# A nanobody against a PH domain-containing protein from Nocardiopsaceae

Target sequence: MTDPDLQLTPEEEDFYAKSSITVVFDIFADTATRIGGKYVHLADHAATEEERRHWKAKIYEVRDQRRAADPDDREALVAHIKRWQAEVARLKDR

Starting nanobody (VHH): QLQLQESGPGLVKPSETLSLTCTVSGGSVLTSGYSLGWIRQPPGKGLEWIGDIHDDESTSYNPSLENRVTISVDTSKNQFSLKLSSVTAADTAVYYCARYRQYDFDIDDFDVRGQGTLVTVSS

In silico complex, binder last:
């Protein structure tokens, strides 16, 4: 099942198809840092210990995904990028 | 200064369990704000993350290995360990233990790393 917010636009498809795998990986790593930093902020400002643990679990999830990624798997890298960018947008007011 | 040292057999037969221990000296194996992990480098390849144990003793594993990996800690010996079951030749690598600050995301962004130990899987 594909979430419409997680589908690439034609422009994104063209960009990621034409970019070197090194560039794609750099964007992947930078995007992980962006969402990870947002989760760190939310954990640091949590009102309860339960909320803090929730955001810490998200930090580990991103860290694990970044560390587990195959640097040559373009499709997988791009899927993470899109998913994380959507999450950043969802959390922009927080 | 905190130091990490890997130990364990250098030769493991296919289908058996690879078992390594990392001894921590100069600091505690469980330190707030840090995770301890195992990484490996197969011959001619880049580093591959195996898994971490966190300061609350929870674990995170590389999904490609999680069916075969157990990481545990023994605070009485100030050690943590890796068990990787059902090994094949693909598991031949130099294995490292490492300490990471919890907010460092890159596999090579370790605070401290051991010297590494070669494990060969061979008949």
């Amino acid at each position: 099942m594909t979430d419409p917010d997680l589908q690439l636009t034609p422009e994104e498809e063209d960009f990621y198809a034409k970019s070197s795998i090194t560039v794609v990986f750099d964007i992947f790593a930078d995007t992980a840092t962006r969402i990870g930093g947002k989760y760190v902020h939310l954990a640091d400002h949590a009102a309860t210990e339960e909320e803090r643990r929730h955001w810490k679990a998200k930090i580990y999830e991103v860290r694990d995904q970044r560390r587990a990624a195959d640097p040559d798997d373009r499709e997988a890298l791009v899927a993470h990028i899109k998913r994380w960018q959507a999450e950043v947008a969802r959390l922009k007011d927080r | 200064q905190l130091q990490l040292q890997e130990s364990g057999p250098g030769l493991v037969k296919p289908s058996e369990t690879l078992s390594l221990t990392c001894t921590v000296s100069g600091g505690s194996v469980l330190t707030s704000g840090y995770s301890l992990g195992w990484i490996r480098q197969p011959p001619g390849k880049g580093l591959e993350w195996i898994g971490d144990i966190h300061d609350d003793e929870s674990t995170s594993y590389n999904p490609s290995l999680e069916n075969r990996v157990t990481i545990s800690v023994d605070t009485s010996k100030n050690q943590f360990s890796l068990k990787l079951s059902s090994v094949t030749a693909a598991d031949t690598a130099v294995y490292y233990c490492a300490r990471y600050r919890q907010y460092d995301f890159d596999i090579d962004d370790f605070d401290v790393r051991g010297q590494g130990t070669l494990v060969t899987v061979s008949s």

The target is a PH domain-containing protein from Nocardiopsaceae, or possibly one domain of it. Residues are numbered sequentially along each chain, not by an antibody scheme. Every structure and effect described here is predicted, and none rests on a binding measurement.

The site is helical. Target residues A32, G36, V40, I59 and V62 offer a nonpolar surface, Y60 an aromatic ring, and R63, R66 and R67 a cluster of positive charge, interrupted by the acidic D64.

From the binder's CDR3, Y103 and F105 cover nonpolar surface, while D106 pairs with target R66. From CDR2, D52 forms salt bridges with target R63 and R67. Framework W49 lies against target D64, R67 and A68. Each candidate makes one substitution in the baseline, the best binder so far.

## Around target Y60, R63 and R67

The first candidate, H54->F, replaces a CDR2 histidine that rests on target Y60. From what the model says, it likely has almost no effect on binding. The phenylalanine keeps that contact and reaches target R63, while CDR3 gains some contacts and binder Q102 stops packing against target Y60. One ring seems to stand in for the other, and the baseline is unchanged.

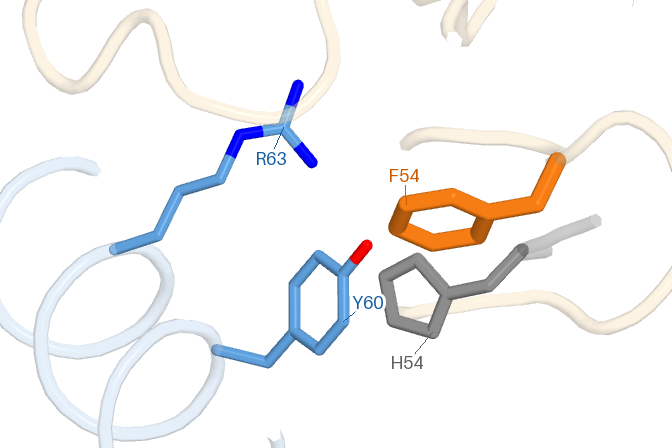
H54->F is shown with the old side chain in gray, the new one in orange, and target Y60 and R63 in blue. Each close-up shows one of several predicted models, with close polar atoms joined by dashes; a bond that most other predictions lack is treated as absent in the text.

R101->D reverses the charge of a CDR3 residue that only grazes target R63. The model suggests that this leaves affinity about where it was. The aspartate is just as marginal a neighbor, so the acid is probably too peripheral to profit from the target's positive charge. R101 stays.

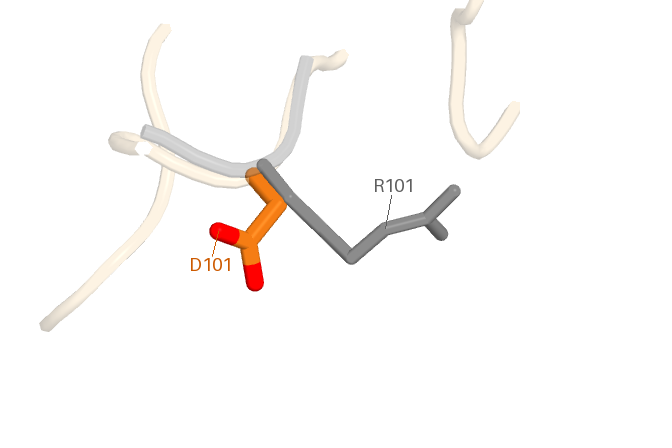
R101->D is shown with no target residue near enough to draw.

Y100->F removes the hydroxyl from a CDR3 ring lying against target R67. With it introduced, predicted affinity holds roughly steady. The phenylalanine meets the same arginine, which suggests that the hydroxyl adds little. The baseline keeps Y100.

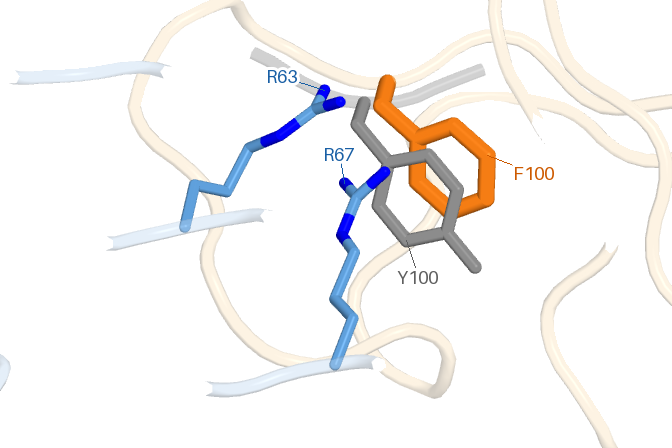
Y100->F is shown with target R63 and R67.

H54->A cuts the CDR2 ring on target Y60 back to a methyl group. By the model's account, this likely diminishes binding. Alanine makes no lasting contact, and hydrogen bonds disappear between binder S35 and target R63 and between the binder's F105 backbone and target R67. Position 54 appears to need enough length to reach the target, and the alanine is discarded.

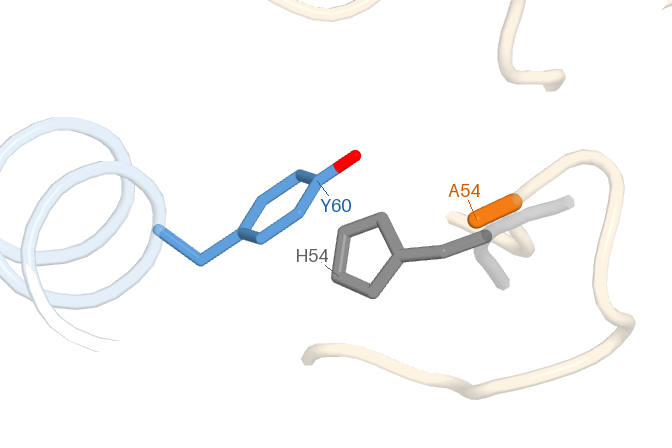
H54->A is shown with target Y60.

D104->G removes the side chain of a CDR3 residue whose backbone hydrogen-bonds to target R67. The model suggests that affinity ends up lower than before. Glycine preserves that bond, but neighboring F105 loses its own backbone bond to the arginine. A looser loop could be responsible, as could the loss of negative charge near a basic surface. D104 is retained.

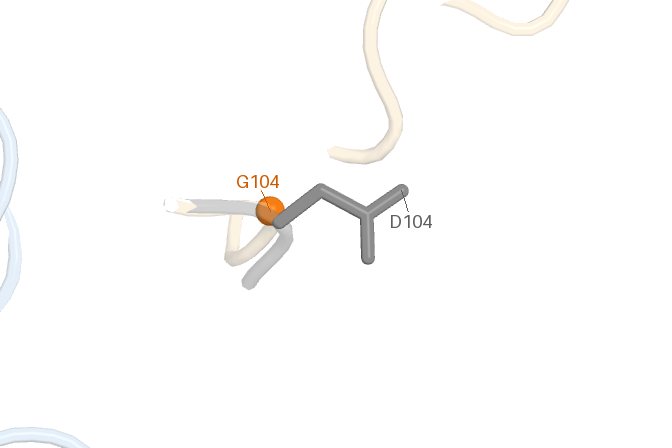
D104->G is shown with no target residue within drawing distance.

H54->R puts a long, cationic side chain in place of the histidine on target Y60. With it introduced, predicted affinity rises. The arginine still lies on Y60 and adds a salt bridge to target D64, though it also approaches the like charge of target R63. In CDR3, I107 settles against target R67, and Q102 lets go of target Y60 and R63. The I107 contact also appears in earlier candidates that bring no gain, so the arginine's reach and charge are the likelier cause. This candidate becomes the baseline.

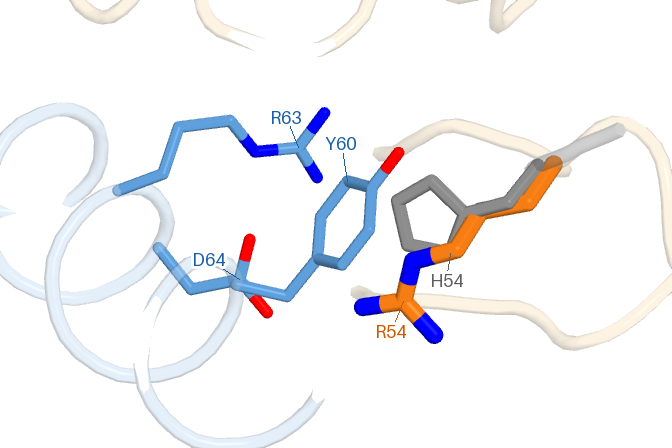
H54->R is shown with target Y60, R63 and D64.

## CDR3 and the flank of CDR2

Y100->F returns, now alongside R54, again altering the ring that touches target R67. From what the model says, binding is likely unaffected. The ring contact persists, and the hydroxyl looks dispensable in this setting too. The substitution is not carried forward.

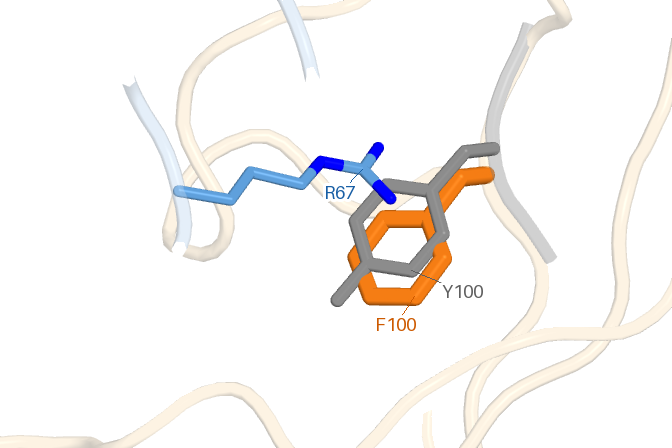
Y100->F is shown with target R67.

D106->Y exchanges the CDR3 aspartate paired with target R66 for a neutral aromatic residue. The model suggests that this leaves affinity far lower than before. Tyrosine lies against R66 but cannot form the salt bridge, and binder F105 loses touch with target I59. A new contact between binder P63 and target A68 does not compensate. Packing seems a poor replacement for charge pairing here, and D106 stays.

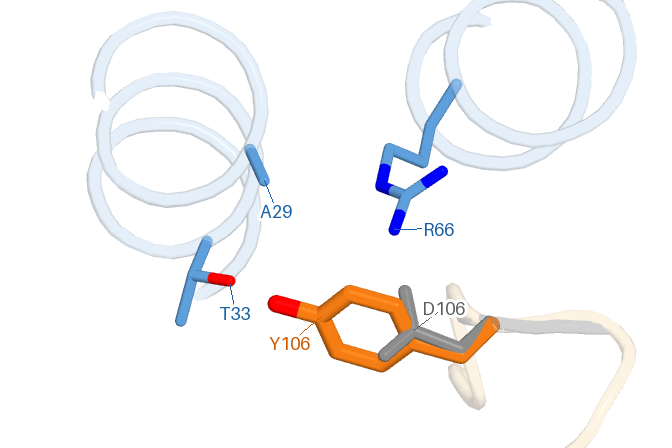
D106->Y is shown with target A29, T33 and R66.

S58->T adds a methyl group to a CDR2 residue with no persistent target contact. With it introduced, computed affinity rises. Threonine makes no such contact either. Elsewhere, binder Y103 gains target Y60, binder D52 no longer sits close to the like-charged target D64, and binder F105 parts from target R66. The branched side chain may adjust the loop's shape, but no direct contact explains the gain. T58 joins R54 in the baseline.

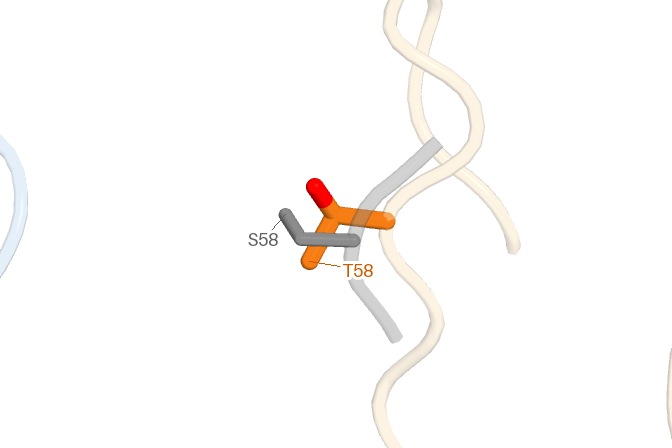
S58->T is shown with no target residue close enough to appear.

D104->Y places a large ring on the CDR3 residue that binds target R67 through its backbone. According to the model, it likely weakens binding. The backbone bond survives and binder F105 regains target R66, so the contacts do not account for the loss. Since glycine and tyrosine both fall short, the common cause may be removal of the negative charge. The aspartate remains.

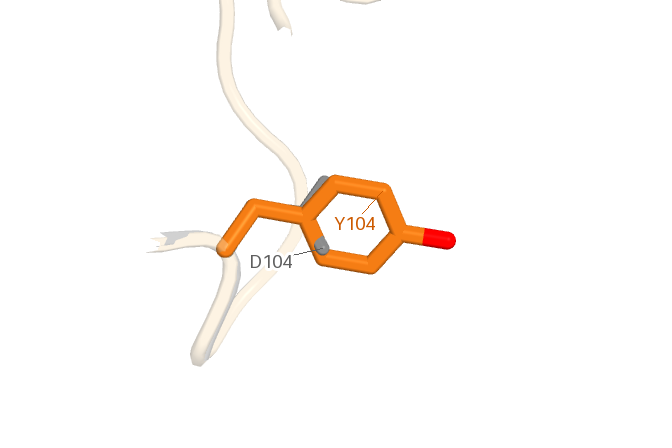
D104->Y is shown without target residues, none being near enough.

F105->M changes the CDR3 residue that nestles among target A32, G36, I59, V62 and R63 and bonds through its backbone to target R67. The model suggests that affinity stays about where it was. Methionine gives up target G36 and I59, picks up R66 and keeps the rest. This surface apparently accepts a flexible hydrophobic chain as well as a ring. The baseline keeps F105.

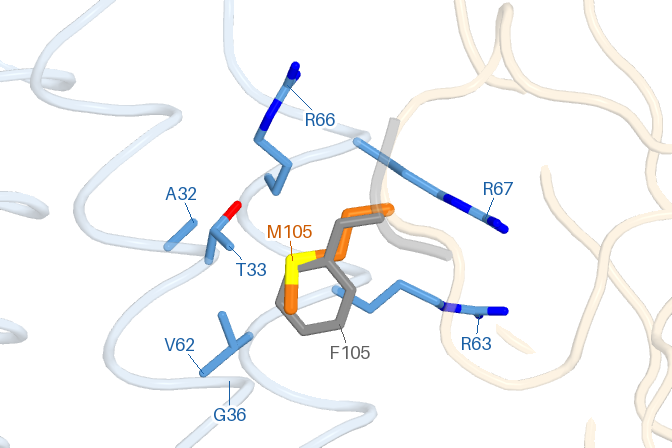
F105->M is shown with target A32, T33, G36, V62, R63, R66 and R67.

## The partners of target R63 and R67

D52->E lengthens by one methylene the CDR2 acid that bridges target R63 and R67. With it introduced, predicted affinity falls sharply. Both salt bridges remain, but the carboxylate now lies near target D64. Although some contacts form elsewhere, binder Y103 loses target V40, and binder F105 loses target A32 and its backbone bond to R67. The longer acid probably holds its partners only by disturbing the surrounding fit. D52 is kept.

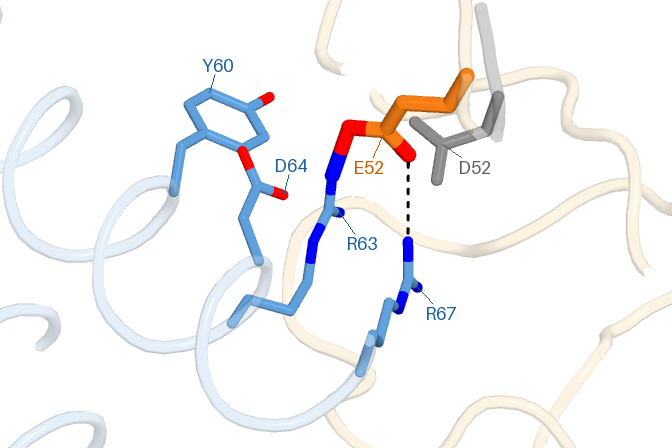
D52->E is shown with target Y60, R63, D64 and R67.

I107->Y replaces a branched CDR3 side chain that leans on target R67. From what the model says, it likely diminishes binding greatly. Tyrosine still touches the arginine, but binder F105 again loses target A32 and its backbone bond to R67. The larger ring may push the loop out of position, and it is not adopted.

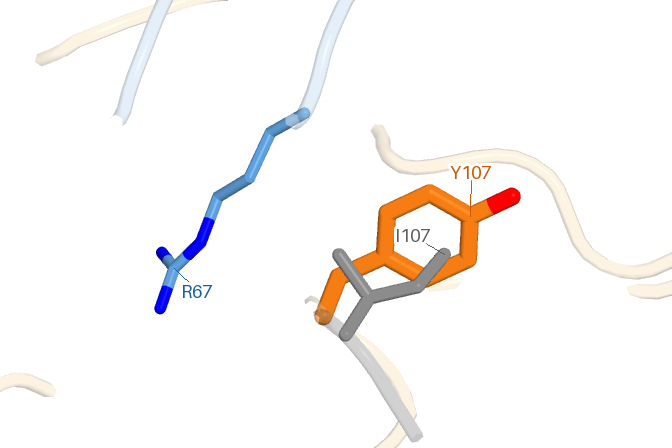
I107->Y is shown with target R67.

S35->E puts an acid at a CDR1 position that, in this baseline, only brushes target R63. The model suggests that this leaves affinity higher than before. Glutamate forms a salt bridge with R63, and both packs against and hydrogen-bonds to target Y60. Binder R54 is no longer close to the like charge of target R63, while binder F105 trades its backbone bond to target R67 for contact with R66. Added length and complementary charge seem to turn a marginal position into a working one. E35 enters the baseline with R54 and T58.

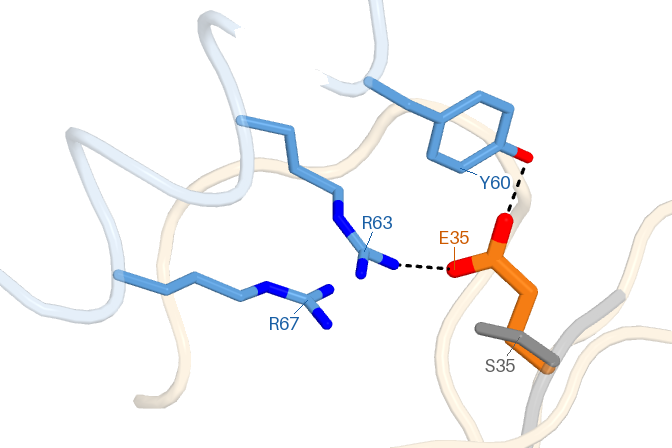
S35->E is shown with target Y60, R63 and R67.

D52->Y sets a neutral ring where the CDR2 aspartate pairs with target R63 and R67. With it introduced, modelled affinity drops steeply. Tyrosine packs and hydrogen-bonds with target R63 and D64, but the salt bridges at this position vanish and binder E35 loses its hold on target Y60. Taken with the glutamate result, this suggests that position 52 needs both negative charge and a short side chain. The baseline stands.

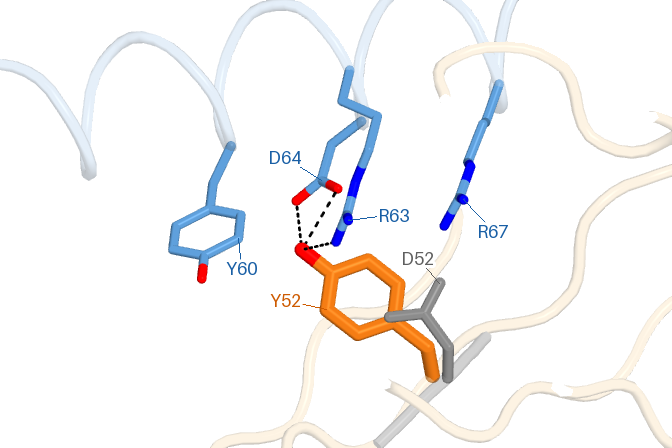
D52->Y is shown with target Y60, R63, D64 and R67.

## CDR2 against target Y60

R54->F replaces the CDR2 arginine, which in the current baseline rests on target Y60 without its earlier salt bridge to target D64. Going by the model, the substitution likely reduces binding by a wide margin. Phenylalanine touches target Y60 and R63, and binder F105 slips off target R66. Since phenylalanine earlier only matches histidine, a ring seems to lack something arginine supplies, perhaps positive charge near target D64 and the binder's own acids. R54 stays.

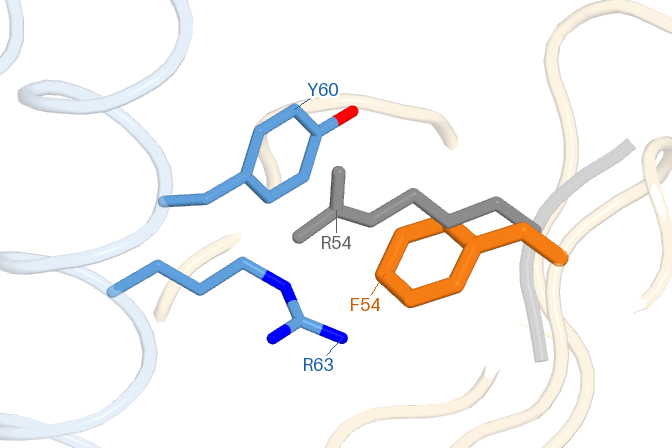
R54->F is shown with target Y60 and R63.

R54->I exchanges the same arginine on target Y60 for a shorter, branched hydrocarbon. The model suggests that this leaves affinity lower than before. Isoleucine also rests on Y60 and no other contact changes, so the contacts alone offer no explanation. The result is consistent with a longer-range benefit from the charge of arginine, which is retained.

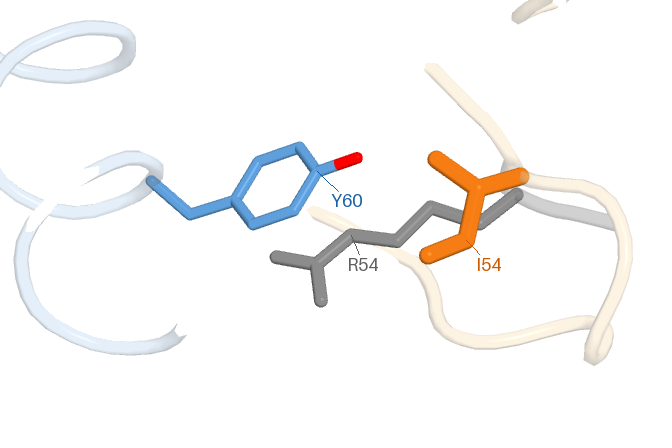
R54->I is shown with target Y60.

## The interface as a whole

The best design carries S35->E + H54->R + S58->T. It is predicted to bind far better than the starting nanobody, and its interface is modelled with confidence.

Final nanobody: QLQLQESGPGLVKPSETLSLTCTVSGGSVLTSGYELGWIRQPPGKGLEWIGDIRDDETTSYNPSLENRVTISVDTSKNQFSLKLSSVTAADTAVYYCARYRQYDFDIDDFDVRGQGTLVTVSS

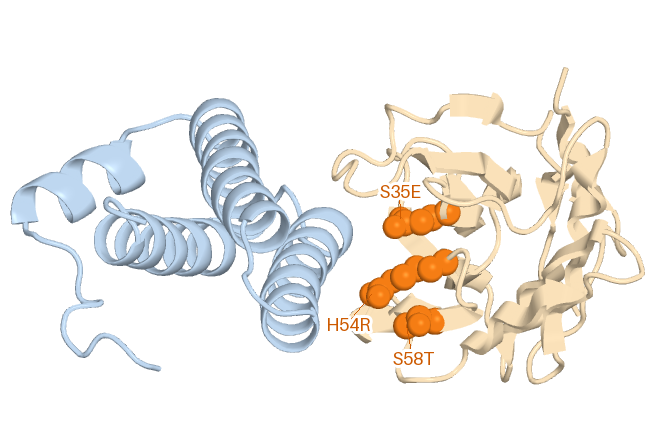
The final complex is shown with the target in pale blue, the binder in pale orange, and the side chains of S35->E + H54->R + S58->T as orange spheres.

The predictions favor acids of suitable length facing the target's arginines: glutamate at binder position 35 for R63 and nearby Y60, and aspartate at 52 for R63 and R67. Aspartate is also preferred to the alternatives tried at 104 and 106, although the former binds through its backbone and the latter's salt bridge is not among the final contacts. Arginine is favored at binder position 54, against target Y60, and threonine at 58, apparently for indirect reasons.

Binder Y103 and a large hydrophobic residue at 105, either phenylalanine or methionine, cover the nonpolar surface, while W49 and I107 lie against target R67. Binder position 100 tolerates phenylalanine, and 101 tolerates aspartate.

The predictions disfavor lengthening binder D52, replacing D52, D106 or I107 with tyrosine, stripping the acid from position 104, and putting a small or purely hydrophobic residue at 54. On this target, they favor well-placed charge over added aromatic bulk.